Mutating an antibody Fv against a Paenibacillus DUF2007 protein

The target was a DUF2007 domain-containing protein from Paenibacillus, or possibly one domain of it. Its site comprised a helix face, neighbouring strands and nearby loops.

Target sequence: MFKDRDKAIVRFSGEKEALRAVSSLLVDREVDFVFHKDKGGYLRTIDMLERKAWIALHKELAEKHPALEIKLW

Starting Fv: VH: QVQLVQSGGGVVQPRRSLRLSCAASGFTFSELNMHWVRQAPGKGLEWVAVIWYDGSKKYYADSVKGRFTVSRDNSKNTLYLQMNSLRAEDTSVYYCARQNNNNDPDYFDMRFLKTWGQGTLVTVSS VL: QPVLTQPPSASGSPGQRVTISCSGSSSNIGSNDVNWYQQLPGTAPKLLIYSNNHRLSGVPDRFSGSKSGTSASLAISGLQSEDEAVYYCAAFGSSSSSEVVFGGGTKLTVL

Structure prediction before any mutation:
């Protein structure tokens, strides 16, 4: 995978509990984010995440939050 | 590294004006709400003002309304506090602080002041 | 007067556990997350605990926070001399203004 092509602004959609869990992990990793109420609500990272990082986050959250959706921005 | 570097403090006579600056680096300043918090000598923390990431909303503590104006220049990554009609009770160390996000409190209440500047002393003395 | 009520001081010996209380109302702690800030002498405050009980990365696990109703508590176990500081609880206000309300601060002395 090319290093620069694997960085993206990431959007997280799901239940409020899932979004709080994502938020805590992003805070722990010093990744800034904002919440948008549009389209049913989502979190968007301010900083780019490497692909391997957001894939790992999704795997970590998927057991507890199976409806969690991650999109690259 | 995330930094907030403050300037513009000093000694000033009552009823005069002073402008504080807070220069930001290491984060996307234009996406985050910013606050001013002050601390009188030997006293606790007192919230002063907030400005939204895009400058669209500003709120002030009652103790400073009508005298202080918060502003930001997102092209310069700089936060400002214009302090007019200064009083002895405004004597404090003034901190700028960045909120971790720009959330509307009605939708997602996970808000805190993540990074603080080093503080700038303002002394109002006759 | 501070909106949130904290004891003005607390003390303990090294290795002991100390708790610092924070009392508010339904319009602040009752409706919003509580955060805790540590202020070492001569320095700016720094975030310690966010969202009631989450430690910021790099904060020792001997620090813990809790919230019940309109009250919150910061606990420090295994007290160390470097914990000597002033501790502030804080909460954001109700939904429309994003003001922050602070407690009066608790000066912790390590004996």

Residues are numbered sequentially along each chain, not by an antibody scheme. The target helix presented K16, R20, S23, S24 and V27, while D32 and K37 flanked the strand from F33 to H36, with R44 and I46 nearby. Each round mutated the parent, meaning the best design so far. All structures and binding outcomes here were computed, not measured.

1. The first round combined heavy-chain R98G+F108Y. R98 had formed a salt bridge with target D32, and F108 had rested against L19, R20, S23 and F35. Versus the parent, the variant was predicted to be a far weaker binder and was dropped. No reliable pose emerged. Losing the charge pair may have hurt, as may adding a hydroxyl to a packed ring, but the two could not be separated.

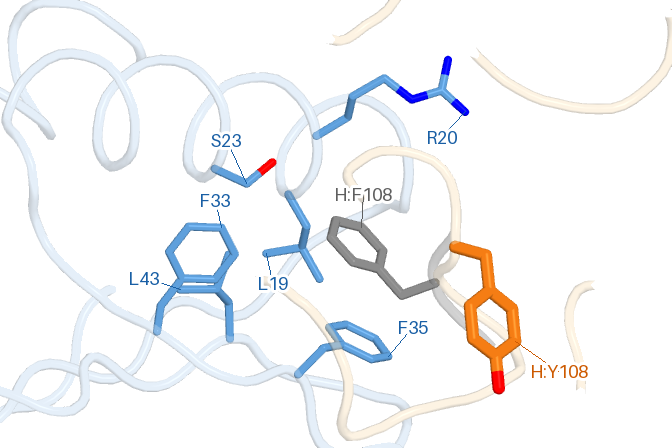
Heavy-chain F108Y near target L19, R20, S23 and F35, with the old side chain gray, the new one orange and target residues blue. The close-ups each come from a single predicted structure, whose polar contacts are dashed; some don't hold up in repeat predictions, and the text doesn't count them.

2. Heavy-chain N100F+N102Y replaced N100, which had grazed target D32 and F33, and N102, which had leaned on V34. When the pair was introduced, predicted binding weakened, and the parent stayed. F100 lay against target V27, V31, D32 and F33, but Y102 only skimmed the strand, and heavy-chain D109 lost its backbone hydrogen bond to target R20. The rings may have displaced the loop at a cost that new contacts did not repay.

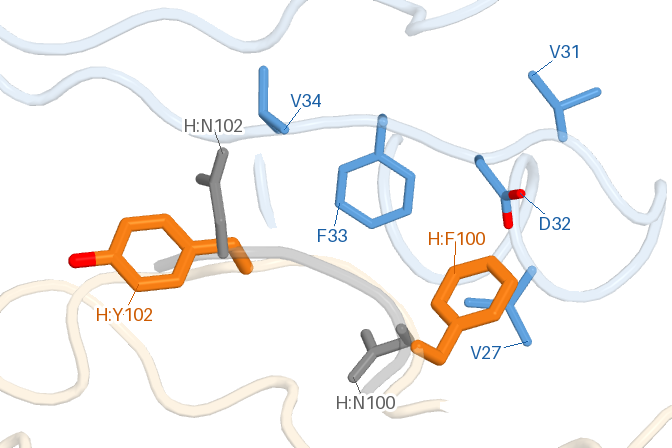
Heavy-chain N100F+N102Y beside target V27 and V31 through V34.

3. Light-chain S51Y changed a CDR-L2 serine that had scarcely reached target R20. On introducing it, we saw tighter predicted binding, and the variant became the parent. Y51 packed against target R20 and S24 and hydrogen-bonded to S23, while heavy-chain M110 moved from S23 and S24 to F35. Tyrosine probably filled a gap that serine could not, offering the helix both a flat surface and a polar tip.

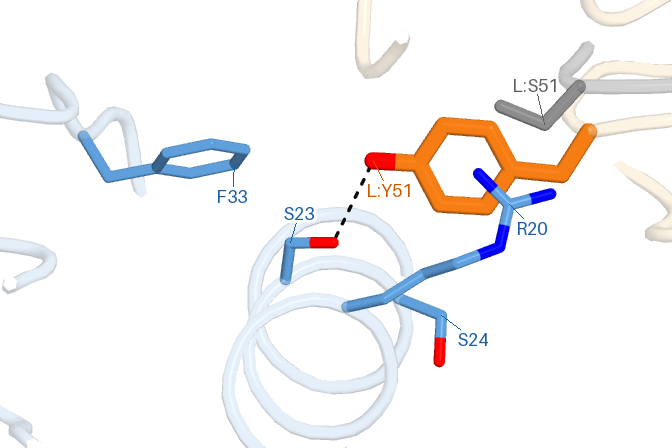
Light-chain S51Y with target R20, S23, S24 and F33.

4. Next came heavy-chain D106V + light-chain S96D. D106 had formed a salt bridge with target K37, whereas S96 had no lasting contact. With both mutations, modelled binding came out stronger, and both were carried forward. V106 lay against K37 and made a backbone hydrogen bond to target K16, while D96 made no stable contact. Valine may have suited the lysine's hydrocarbon stem, or D96 may have acted indirectly; this round could credit neither alone.

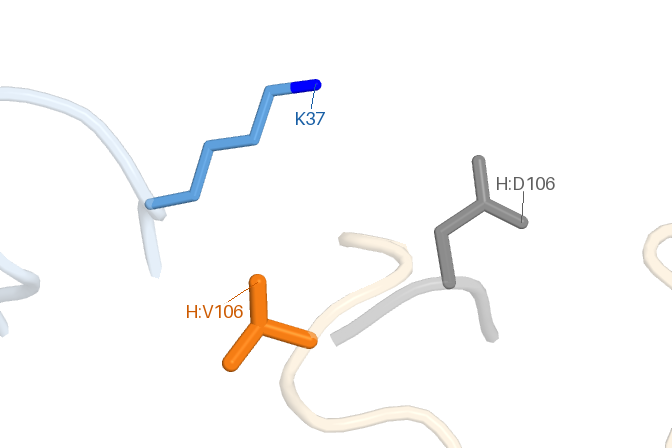
Heavy-chain D106V near target K37, with the old binder laid onto the new pose.

5. Heavy-chain N101G removed a CDR-H3 side chain that had rested on target F35. Versus the parent, this variant was predicted to be the weaker binder and was set aside. G101 only brushed target F33 and V34, and heavy-chain M110 lost K16 and R20. In this loop, glycine apparently gave up packing without enough in return.

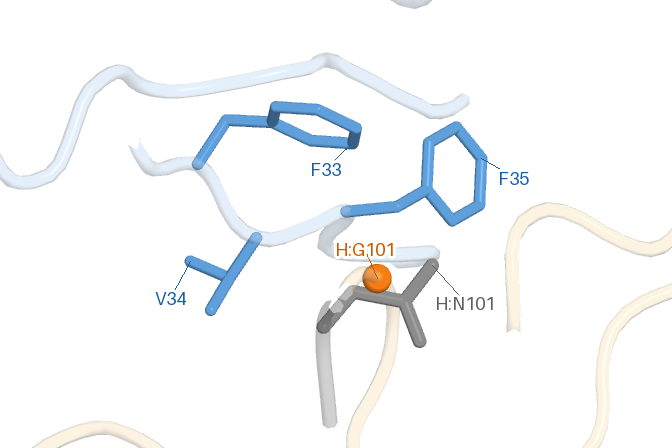
Heavy-chain N101G beside target F33, V34 and F35.

6. Heavy-chain N101G+P105G again removed the asparagine on target F35, along with a proline that had no persistent contact. When these were introduced, predicted binding was essentially unchanged, so the parent remained. G101 again brushed F33 and V34, and G105 found no partner. Freeing the backbone from proline's constraint may have offset the cost of N101G.

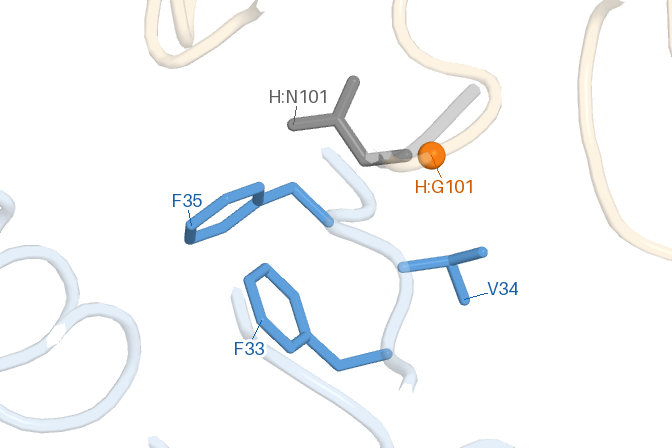
Heavy-chain N101G from this pair, with target F33, V34 and F35.

7. Heavy-chain F27H+D109W altered F27, at the fringe of target D32, and D109, which had a salt bridge with K16. On introducing them, we saw steady binding in the prediction, and neither was kept. H27 lightly touched target D47, W109 lay on R20, and light-chain Y50 gained a hydrogen bond to target D28. These gains plausibly balanced the lost charge pair.

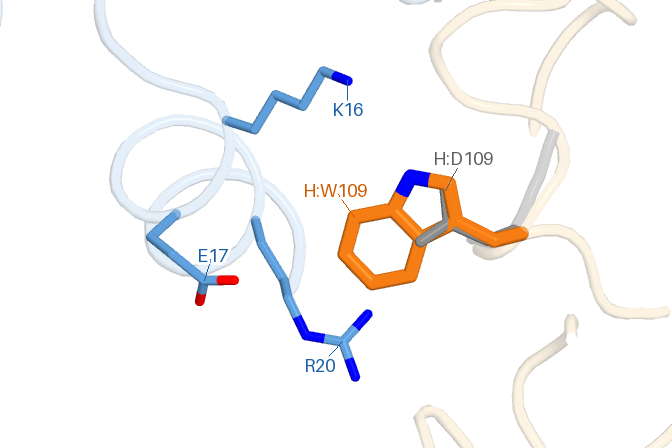
Heavy-chain D109W with target K16, E17 and R20.

8. Heavy-chain L32F + light-chain Y51W enlarged two interface residues. L32 had contacted target I46, and Y51 had covered R20 and S24 while hydrogen-bonding to S23. With this pair, computed binding came out far weaker, and the parent stood. F32 reached target D32 and I46, and W51 stayed on the helix without the S23 bond. Heavy-chain T28 lost target I46, and heavy-chain M110 lost K16 and R20. Crowding at either position, or the missing hydroxyl, could have been responsible.

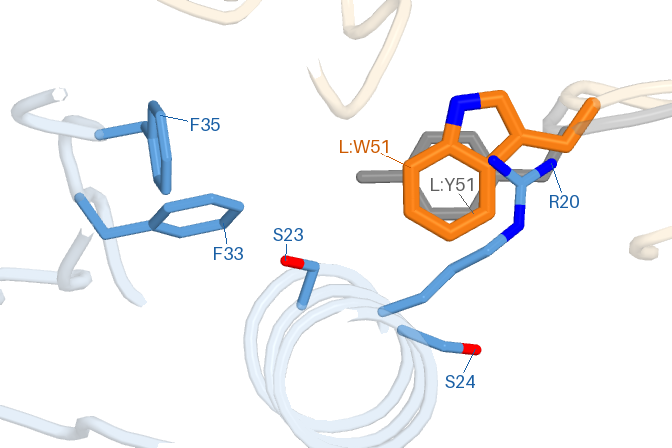
Light-chain Y51W with target R20, S23, S24, F33 and F35.

9. Heavy-chain N101G+F108T replaced the asparagine on target F35 and a phenylalanine that by now had no stable target contact. Versus the parent, the variant was predicted to be the stronger binder and took its place. G101 made backbone-to-backbone hydrogen bonds with target F33 and F35, although heavy-chain N102 lost V34 and T108 found no lasting partner. Because N101G alone had hurt, the smaller residue at 108 probably let the loop settle along the strand. F108T was not tested alone.

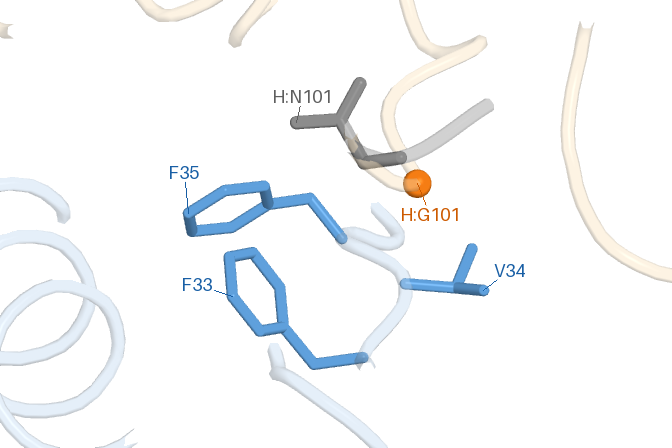
Heavy-chain N101G alongside target F33, V34 and F35.

10. Heavy-chain E31N changed a CDR-H1 glutamate that had formed a salt bridge with target R44 and touched I46. When it was introduced, predicted binding weakened sharply, and it was discarded. N31 kept the I46 contact but lost the bridge. As a lone mutation, it pointed to the importance of that charge pair, which a shorter, neutral amide could not reproduce.

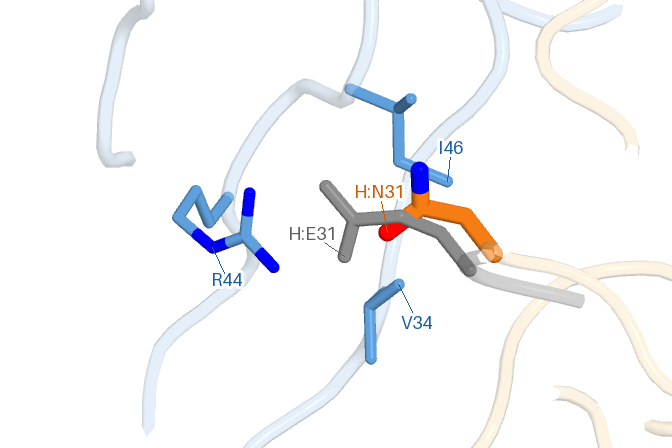
Heavy-chain E31N with target V34, R44 and I46.

11. Light-chain H54Q replaced a CDR-L2 histidine that had only grazed target S24. On introducing it, we saw predicted binding hold steady, and the parent was retained. Q54 was equally peripheral, which likely explained the indifference, even though light-chain Y51 lost its packing against target S24.

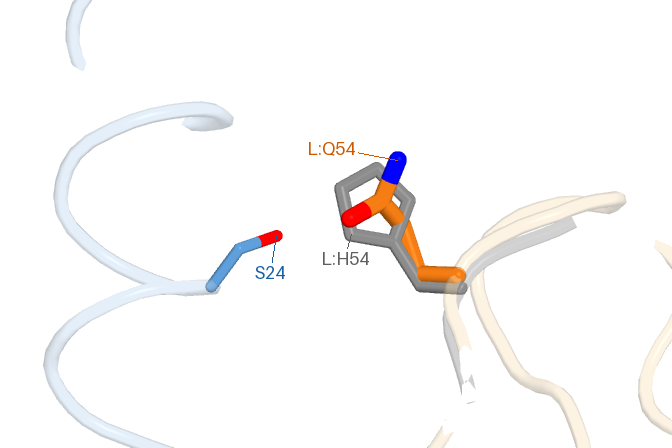
Light-chain H54Q near target S24.

12. Heavy-chain F27Y+V106D altered F27, in marginal contact with target D32, and V106, which had leaned on K37 and bonded through its backbone to K16. With these, modelled binding came out about equal to the parent's, and neither was adopted. Both new residues reproduced the old contacts. Position 106 thus seemed not to require valine, as would be expected for a backbone hydrogen bond.

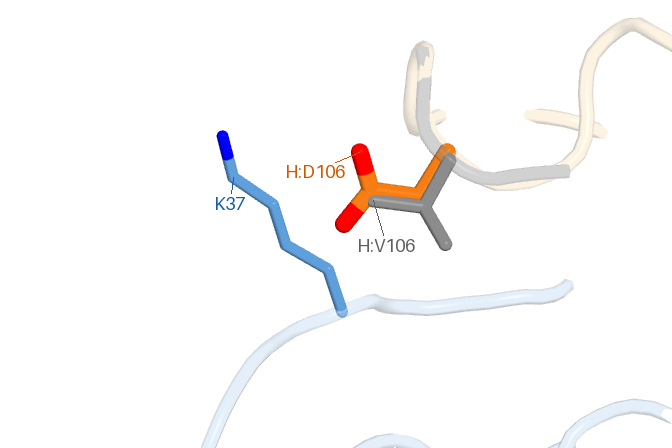
Heavy-chain V106D from this pair, beside target K37.

13. Heavy-chain P105G removed the CDR-H3 proline, which still had no regular target partner. Versus the parent, the variant was predicted to be an equally good binder and was not kept. G105 made no lasting contact, but its neighbours shifted: heavy-chain N103 and V106 gained packing on the target strand, V106 lost its bond to K16, and heavy-chain Y107 left H36 and K37. The loop apparently traded contacts of similar worth.

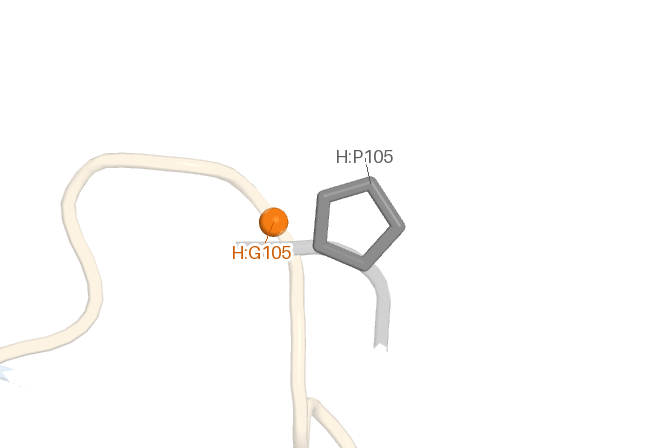
Heavy-chain P105G, with no target residue close enough to draw.

14. Light-chain D33N+Y50Q changed two residues facing the helix. D33 had formed a salt bridge with target R20, and framework Y50 had lain against S24 and V27, hydrogen-bonding to the S24 backbone. When the pair was introduced, predicted binding was greatly weakened, and the parent stayed. N33 lost stable contact, Q50 scarcely reached V27, and CDR-H3 lost hydrogen bonds to target K16 and K37. The charge, the ring or both had probably helped position the whole Fv.

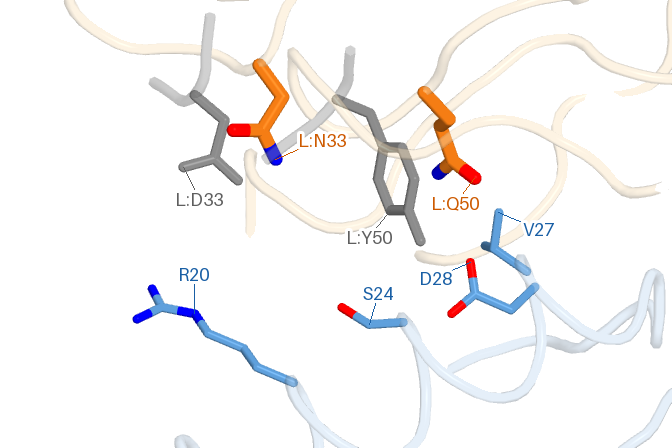
Light-chain D33N+Y50Q with target R20, S24, V27 and D28.

15. Heavy-chain F27Y, now alone, added a hydroxyl to the ring that had skimmed target D32. On introducing it, we saw level binding in the model, and the parent was unchanged. Y27 touched D32 just as faintly, suggesting that the hydroxyl found nothing useful to do.

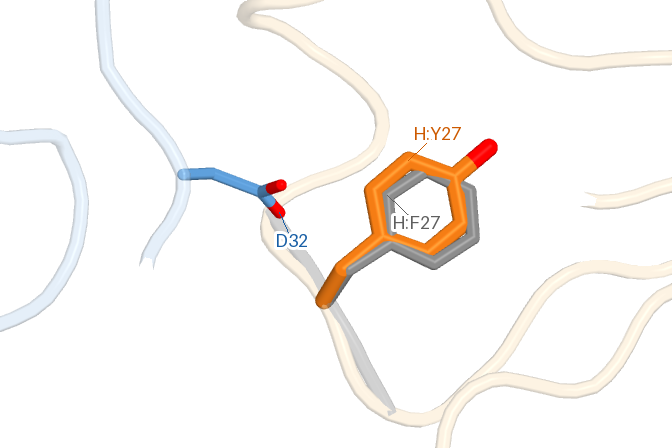
Heavy-chain F27Y near target D32.

16. Heavy-chain V106D, also alone, replaced the valine that had packed against target K37 and made a backbone bond to K16. With it, predicted binding came out about equal, and valine was retained. D106 kept both contacts and added a salt bridge with K37, perhaps too exposed to water to help. The gain in round 4 may therefore have come from light-chain S96D, or depended on the earlier loop; the contacts did not settle this.

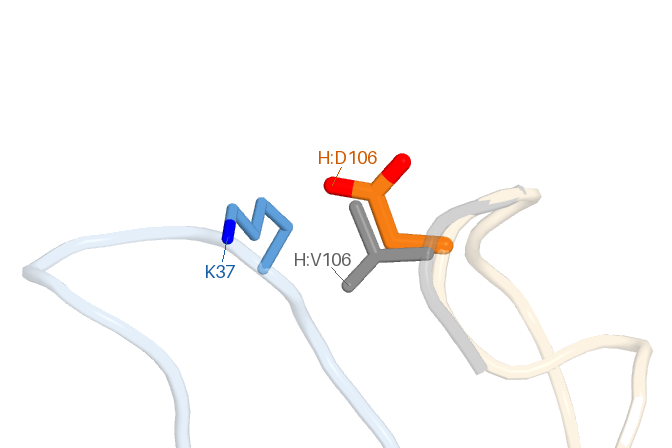
Heavy-chain V106D beside target K37.

The best design was the one from round 9, carrying heavy-chain N101G+D106V+F108T and light-chain S51Y+S96D. It was predicted to bind far better than the starting Fv, with a confidently modelled interface.

Final Fv: VH: QVQLVQSGGGVVQPRRSLRLSCAASGFTFSELNMHWVRQAPGKGLEWVAVIWYDGSKKYYADSVKGRFTVSRDNSKNTLYLQMNSLRAEDTSVYYCARQNGNNDPVYTDMRFLKTWGQGTLVTVSS VL: QPVLTQPPSASGSPGQRVTISCSGSSSNIGSNDVNWYQQLPGTAPKLLIYYNNHRLSGVPDRFSGSKSGTSASLAISGLQSEDEAVYYCAAFGSSDSSEVVFGGGTKLTVL

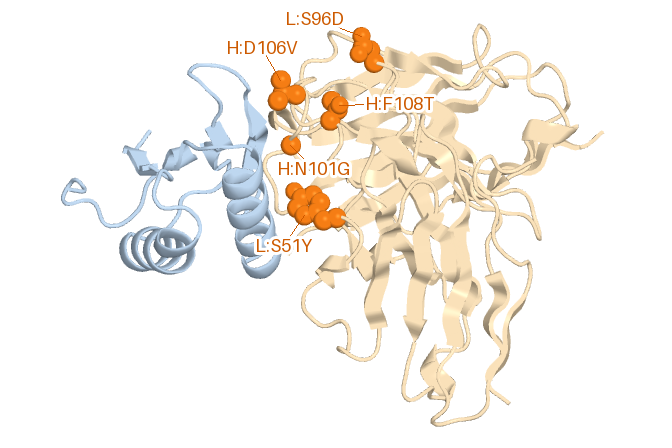
The whole final complex, with the target pale blue, the binder pale orange and side chains that differ from the start as orange spheres.

Overall, the predictions favored complementary charges around the site. The clearest case was an acid at heavy-chain 31 facing target R44. Heavy-chain R98 facing D32 and light-chain D33 facing R20 also looked worth preserving, though each was changed only in a pair. Against the target helix, the predictions favored tyrosine at light-chain 51, and probably at 50, to combine packing with hydrogen bonding.

Along the target strand, they favored backbone pairing through glycine at heavy-chain 101, seen only with the smaller threonine at 108. Heavy-chain Y107 and M110 supplied packing around target K16 and F35, while heavy-chain 27, 105 and 106 and light-chain 54 tolerated the substitutions tried. The changes to avoid were neutralizing the partner of target R44, probably also removing heavy-chain R98 or light-chain D33, and adding bulky aromatics together at heavy-chain 100 and 102 or at heavy-chain 32 and light-chain 51.